Student: The target is a Cupin 2 conserved barrel domain-containing protein from Rhodospirillales: MQADLSAAETAYREKARQDGFSDPVEKMVEADRFNAVHTHEETLFLFIQAGQLTVDKADGQVVGTPGKTITVAAGLDHTERAGPEGAMILVSRR

The starting antibody Fv, numbered sequentially along each chain, is: VH: EVKLEESGGGLVQAGGSMKLSCVASGFTLSDYWMNWVRQSPEKGLEWVAEILSEDLEGATHYAESVKGRFSISRDDSRSTVYLQMNNLRAEDTGIYYCTRRSENGGSETDYWGQGTSVTVSS VL: DIVLTQSPASLAVSPGQRATISCRPSESVKIGGINFMNWFQQKPGQPPKLLIYAASKLASGVPARFTGSGSGTDFSLNIHPMEEDDIAMYFCQQLNSRPHTFGGGTKLEIK

In silico complex, binder last:
């Protein structure tokens, strides 16, 4: 479990660098945090370290659990919600 | 107690500028999404501008009718939201409300100030 | 832009009876299982006051005689029993997409 997560994070950091994303920044998202519909000017590339972050878009839902990545394209309308224990995530952007 | 108090309205000539203030108390301003909404007899209620919480980097959004002319900003140390209005038109006439959306866009609490009146004369 | 068609424009209801106000968005206001639809009451000289959020959830301090229902593109505000204190303008608002838009309003009177 822990070793698998560490390998996944390493792969995420390498992918972020290869694809021209910024250096990842760690972010804590508090329990049950909900962000209503919004957009970002940059594309976000997220890695879930702990907890859960669910992103809803017009074309479907992505449930982010530890070890998963989520990409949110620049200008894309979406919502996000952290699980009952919050989420610890890495955020890179381009 | 959550409180929003707008000021800065009045009479202004078309083409002029005006800056509205909204002093917020009872909550940490940077944690919330803040909006300006205006109301006129001719157009009813119209959303004008929004500034998002700090965790969304204070992103701003504008109604198309005001984009390029209005600017929303916030000064967290003064717990105040501003609306800078430039190149004012008669259609901008109305009562301007400062509003708070609850917890990053949740809508269980949507506080409104009393409003400040803006009249744009030609 | 999502247009909210609100009906009727005015309504007179006897005390104790039921008032029903309709709001129909031009596009769905539902994403992620949440209907981003609010209802407001506005009395003369006052700002709007939130009654219902997320289509059907009662705002704090609002009497249970106010009920919201509907989903997607068809919403209703119901007031039962109607009281004299309910004389006001009523507005729906969508928060699903920017620009956030409002209905044209319904004037509710005592008959």
């Amino acid at each position: 479990m822990q070793a698998d997560l560490s390998a996944a994070e390493t792969a995420y950091r390498e992918k972020a660098r290869q694809d021209g994303f910024s250096d990842p920044v760690e972010k804590m998202v508090e329990a049950d945090r909900f962000n209503a519909v919004h957009t970002h000017e940059e594309t976000l590339f997220l890695f879930i370290q702990a907890g859960q972050l669910t992103v809803d878009k017009a074309d479907g839902q992505v449930v982010g659990t530890p070890g998963k990545t989520i990409t949110v394209a620049a200008g894309l309308d979406h919502t996000e919600r952290a699980g009952p224990e919050g989420a610890m995530i890495l955020v890179s952007r381009r | 107690e959550v409180k929003l108090e707008e000021s800065g309205g009045g009479l202004v000539q078309a083409g002029g500028s005006m800056k509205l203030s909204c002093v917020a108390s009872g909550f940490t301003l940077s944690d919330y999404w803040m909006n300006w909404v205006r109301q006129s007899p001719e157009k009813g209620l119209e959303w004008v501008a929004e500034i998002l919480s700090e965790d969304l980097e204070g992103a701003t959004h504008y109604a198309e009718s005001v984009k390029g002319r209005f600017s929303i900003s916030r000064d967290d140390s003064r717990s105040t939201v501003y609306l800078q209005m430039n190149n004012l038109r008669a259609e901008d006439t109305g009562i301007y409300y400062c509003t708070r959306r609850s917890e990053n866009g949740g809508s269980e609490t949507d506080y409104w100030g009393q409003g400040t009146s803006v009249t744009v004369s030609s | 832009d999502i247009v909210l068609t609100q009906s009727p424009a005015s309504l007179a209801v006897s005390p104790g009876q039921r008032a029903t106000i309709s709001c129909r968005p031009s596009e769905s206001v539902k994403i992620g299982g949440i209907n981003f639809m609010n209802w407001f009451q506005q009395k003369p000289g006052q700002p709007p006051k939130l009654l219902i959020y997320a289509a059907s959830k009662l705002a704090s301090g609002v009497p249970a005689r106010f009920t919201g229902s509907g989903s997607g593109t068809d919403f209703s505000l119901n007031i039962h029993p109607m009281e004299e204190d309910d004389i006001a303008m009523y507005f729906c608002q969508q928060l699903n997409s920017r620009p956030h838009t409002f209905g044209g309003g319904t004037k509710l009177e005592i008959k």

Tutor: All the complexes we discuss are models, so the structures and binding outcomes are predictions rather than measurements.

Student: What does VH G105->Y do in the first trial?

Tutor: It gives a predicted gain. The glycine in CDR-H3 only grazes target A36. Tyrosine lies against target E30 and R33, hydrogen-bonds to E30 and makes a backbone-to-backbone hydrogen bond with target F34. The added side chain probably helps by reaching surface that glycine leaves uncovered. This becomes the template, the best design so far, on which the next change is made.

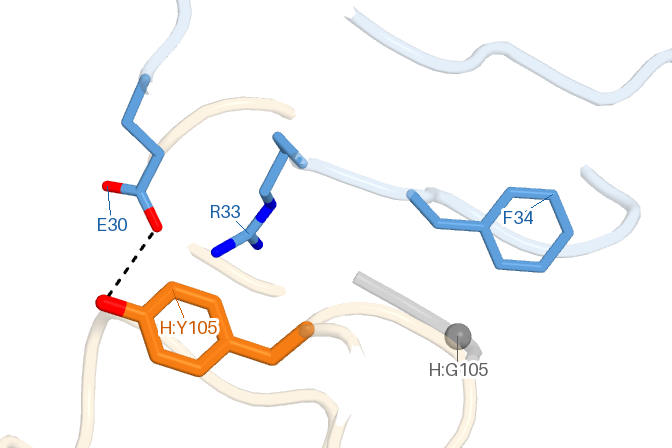
VH G105->Y near target E30, R33 and F34, with the old residue in gray, the new one in orange and target residues in blue. Dashes in these pictures mark polar contacts in a single prediction; the text counts only contacts that most of the models share.

Student: And VH Y105->L at the same position?

Tutor: Predicted affinity is about the same. Leucine still rests against target R33, but loses the contacts with E30 and F34. That suggests covering R33 matters more here than tyrosine's hydrogen bonds. The template keeps VH Y105.

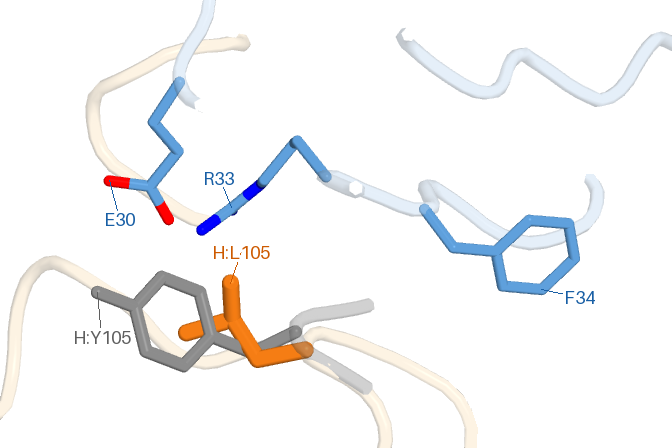
VH Y105->L with target E30, R33 and F34.

Student: What about VH L52->E?

Tutor: It ranks lower. This CDR-H2 leucine makes only a glancing contact with target H38, and the variant has no reliable docked structure, so the contacts don't explain the loss. A charge may be unwelcome in a spot suited to a hydrophobic residue. Leucine stays.

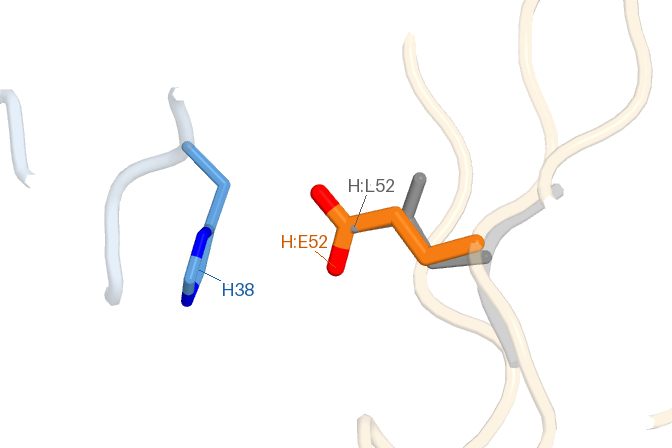
VH L52->E beside target H38.

Student: How does VH E57->P fare?

Tutor: It brings a large predicted loss. In the template, this CDR-H2 glutamate forms a salt bridge with target R93. Proline cannot supply that charge, and it also restricts the backbone. Either could be responsible, since the model finds no convincing placement for the variant. Glutamate stays.

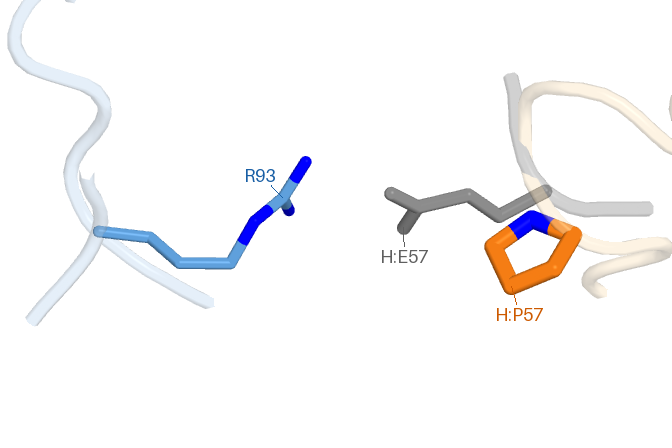
VH E57->P near target R93, with the variant laid onto the template's pose.

Student: What happens with VH D55->N / VH L56->E / VH N104->D / VL F36->L?

Tutor: The combination is predicted to weaken binding greatly. In the template, VH D55 forms a salt bridge with target R33, a hydrogen bond with N35 and a backbone hydrogen bond with K27. VH L56 sits against target N35 and H38, VH N104 brushes target R33 through N35, and VL F36 covers target V37 and T79. The changes remove a paired charge, add acids and shrink a hydrophobic side chain. With no trustworthy complex, the blame can't be divided, and none is kept.

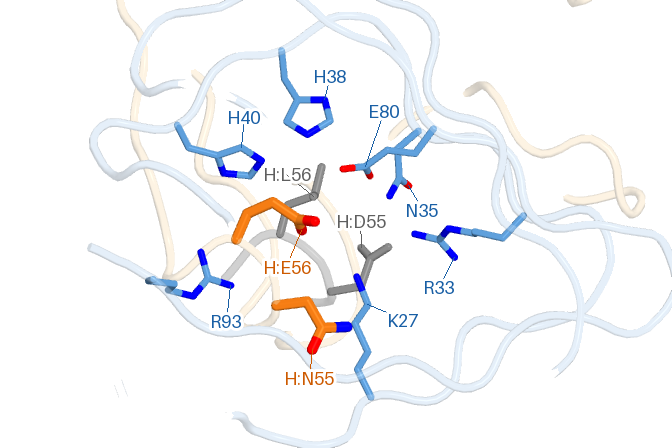
VH L56->E and VH D55->N with target K27, R33, N35, H38, H40, E80 and R93.

Student: What does the model make of VH W33->F?

Tutor: Predicted affinity decreases sharply. The CDR-H1 tryptophan lies across target N35, A36 and H38. Phenylalanine is aromatic too, but its smaller ring probably cannot span that stretch. The variant's pose is too uncertain to check this. Tryptophan stays.

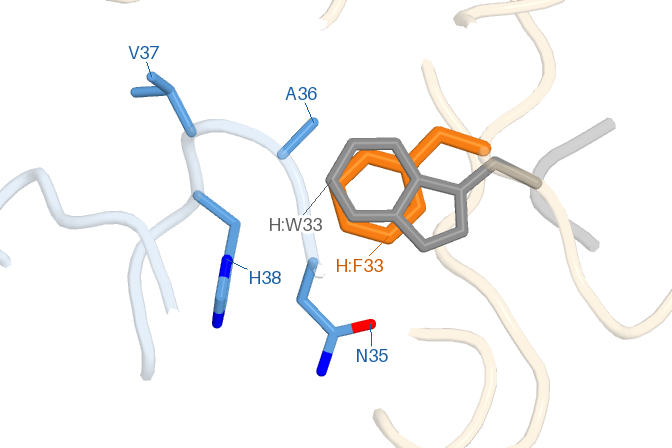
VH W33->F with target N35, A36, V37 and H38.

Student: And VH D55->N on its own?

Tutor: It is less likely to bind, by the model. Asparagine keeps the backbone bond to target K27, but the salt bridge with R33 becomes a neutral hydrogen bond, and the bond to N35 disappears. VH D31 and VH S53 also lose their hydrogen bonds to target R33. Removing a like charge near target E80 and adding contact between VH W33 and target V37 do not compensate. The aspartate seems to organize a network around the arginine, and it stays.

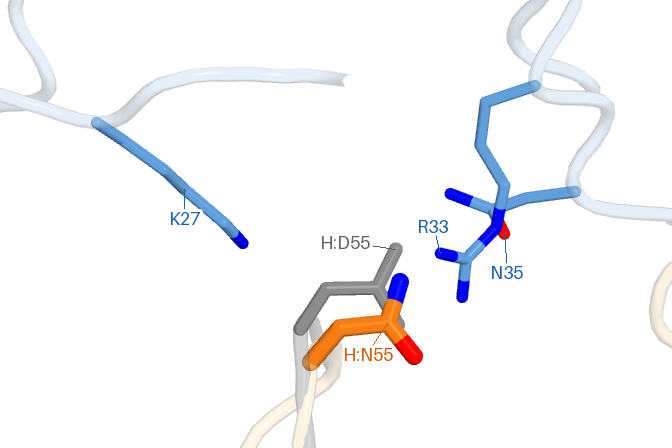
VH D55->N with target K27, R33 and N35.

Student: How about VL F36->Y?

Tutor: That is a predicted loss. The CDR-L1 phenylalanine rests on target V37 and T79. Tyrosine adds only a hydroxyl, which might crowd this patch or be buried without a partner, though there is no dependable structure to show it. The template is unchanged.

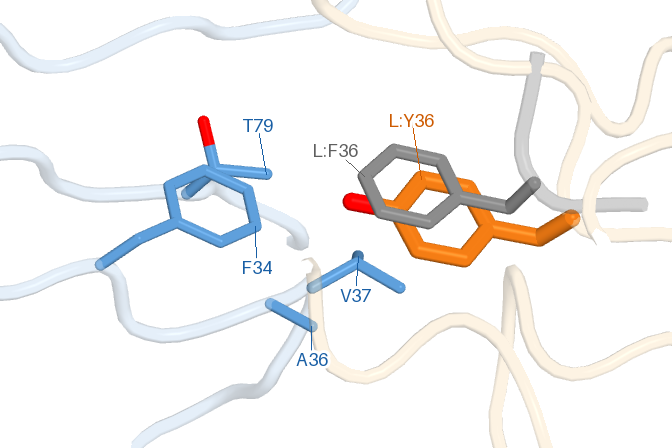
VL F36->Y with target F34, A36, V37 and T79.

Student: Where does VH L52->I / VH D55->T / VL I34->T / VL N96->L rank?

Tutor: Far lower. In the template, VH L52 grazes target H38, VL I34 grazes target F34, and VL N96 lightly touches target V37 and D77. VH D55 holds the salt bridge to target R33, so its replacement is a plausible contributor, given the asparagine result. But the variant cannot be placed with confidence, and the other changes may matter too. None carries forward.

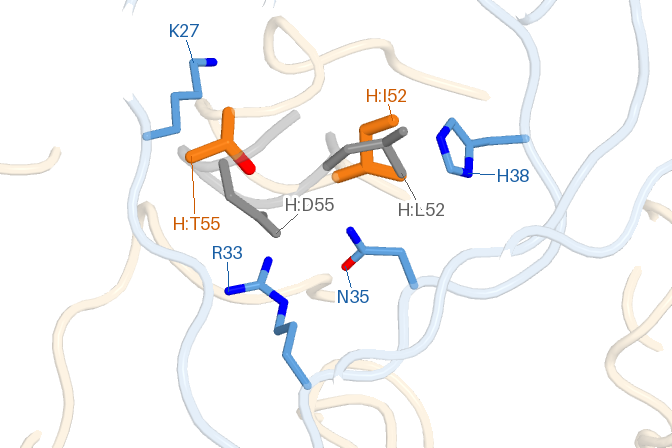
VH D55->T and VH L52->I with target K27, R33, N35 and H38.

Student: What comes of VH E103->T / VH Y105->G / VL I31->F / VL R98->A?

Tutor: Together they are predicted to strengthen binding. In CDR-L1, VL I31 touches target V37 and K57, while phenylalanine extends that coverage to D56, A58, D77, H78 and T79. In CDR-H3, VH E103 only skims target F34 and A36, whereas threonine hydrogen-bonds to R33.

Other contacts go. Returning VH 105 to glycine gives up the tyrosine's interactions, leaving a faint touch on target F34. VL A98 lacks the arginine's hydrogen bond to the target V37 backbone, and VL F36 leaves target T79. The broad aromatic contact is an appealing explanation for the gain, but no change is isolated here. The whole set enters the template.

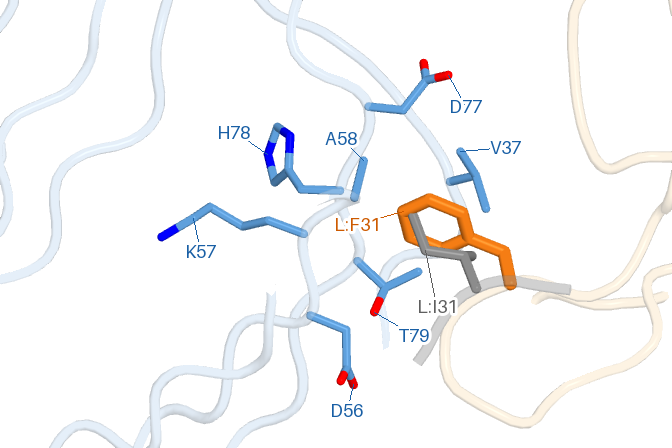
VL I31->F with target V37, D56, K57, A58, D77, H78 and T79.

Student: On that template, what does VL F36->V do?

Tutor: Predicted affinity decreases. Phenylalanine now lies on target A36 and V37, and valine makes no lasting contact with the target. Nearby VL I34 also loses its packing against target F34. Valine is apparently too short, and together with the tyrosine result this suggests that the site needs both reach and a nonpolar tip. Phenylalanine stays.

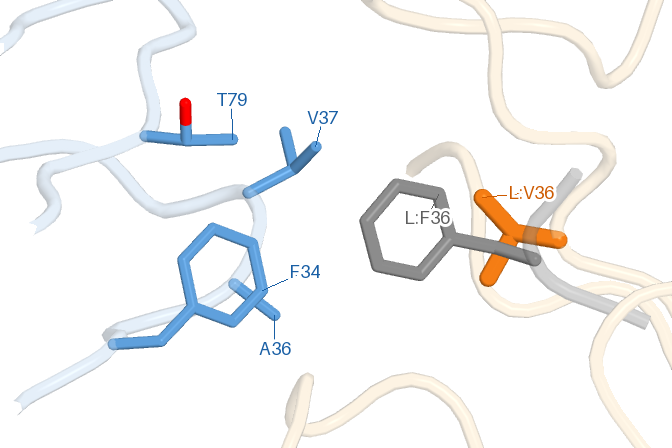
VL F36->V with target F34, A36, V37 and T79.

Student: And VL F31->W?

Tutor: It is much less likely to bind, by the model. Tryptophan touches the same target residues as phenylalanine and adds a hydrogen bond to target D56. However, VL I34 comes off target F34, and VL F36 comes off target A36 and V37. The bulkier ring probably displaces the rest of CDR-L1, so a residue can gain a bond while its loop fits worse. The template keeps VL F31.

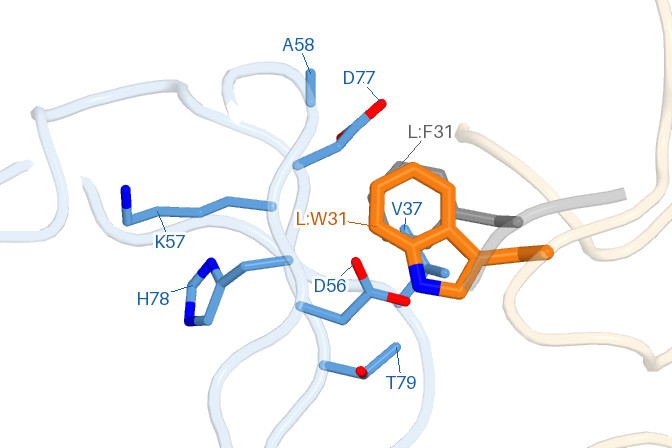
VL F31->W with target V37, D56, K57, A58, D77, H78 and T79.

Student: What is the outcome of VH D31->E?

Tutor: The ranking is essentially unchanged. This CDR-H1 residue hydrogen-bonds to target R33 through the backbone, which may be why side-chain length matters little. Glutamate keeps that bond and brings its charge near target E30, at no evident cost. Aspartate stays.

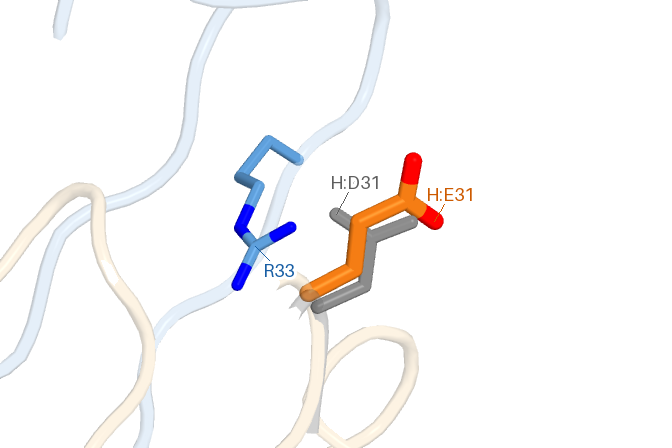
VH D31->E beside target R33.

Student: What about VH W33->M / VH S53->Y / VH T103->Y / VL F36->W?

Tutor: The predicted loss is large. VH W33 normally covers target N35, A36 and H38, the small VH S53 and VH T103 hydrogen-bond to target R33, and VL F36 sits on target A36 and V37. Methionine removes a broad ring, while the other replacements add bulk and could crowd the interface. No credible complex emerges, so the individual effects are unknown. The template stands.

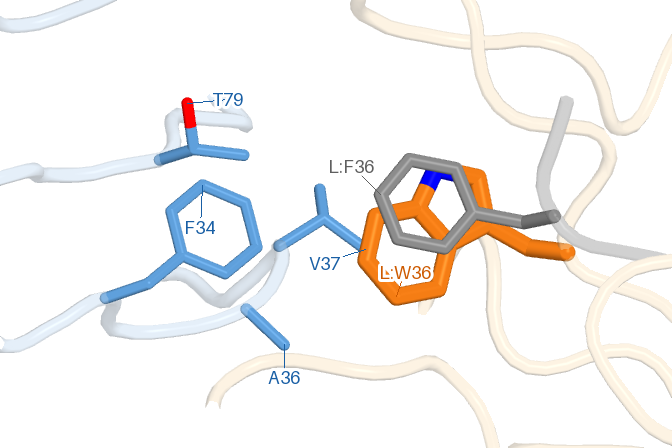
VL F36->W with target F34, A36, V37 and T79.

Student: And VL A98->R?

Tutor: Predicted affinity increases greatly. Alanine at this CDR-L3 position has no stable contact, whereas arginine restores the hydrogen bond to the target V37 backbone. CDR-H3 gains contacts too: VH T103 pairs backbone to backbone with target F34, VH G105 makes a backbone hydrogen bond with target R81, and VH S107 packs against target F34. The long arginine may steady the whole docking arrangement. It also suggests that the earlier combination gained despite the alanine. This becomes the template.

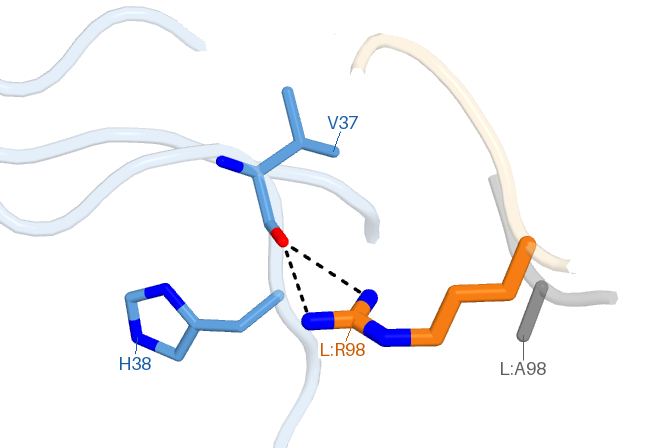
VL A98->R with target V37 and H38.

Student: Which design is best overall?

Tutor: The one with that arginine restored, which ranks far higher than the start and has a confidently modeled interface. Its net changes are just VH E103->T / VL I31->F, whose separate contributions remain unknown. Its sequences are: VH: EVKLEESGGGLVQAGGSMKLSCVASGFTLSDYWMNWVRQSPEKGLEWVAEILSEDLEGATHYAESVKGRFSISRDDSRSTVYLQMNNLRAEDTGIYYCTRRSTNGGSETDYWGQGTSVTVSS VL: DIVLTQSPASLAVSPGQRATISCRPSESVKFGGINFMNWFQQKPGQPPKLLIYAASKLASGVPARFTGSGSGTDFSLNIHPMEEDDIAMYFCQQLNSRPHTFGGGTKLEIK

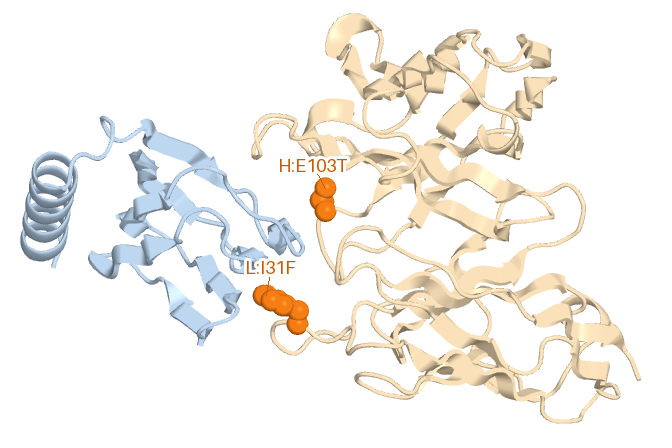
The whole final complex, with the target in pale blue, the binder in pale orange and side chains that differ from the start as orange spheres.

Student: So what does this target want from a binder?

Tutor: The predictions favor a close fit along target R33 through H38. Around target R33, they favor an acid at VH 55, accompanied in the best design by small polar residues at VH 53 and VH 103. They also favor tryptophan at VH 33 over target N35 and A36, glutamate at VH 57 facing target R93, and arginine at VL 98 reaching the target V37 backbone. VH L56 adds nonpolar contact with target N35 and H38.

In CDR-L1, the preferred residue is phenylalanine, both at VL 36 over target F34, A36 and V37, and at VL 31 against target V37, D56 through A58 and D77 through T79. VH 31 and VH 105 appear more tolerant.

The predictions argue against neutralizing VH D55, putting an acid at VH 52 or proline at VH 57, and shrinking VH W33 or VL R98. They also disfavor valine or tyrosine at VL 36 and tryptophan at VL 31, where an extra hydrogen bond does not make up for lost packing nearby.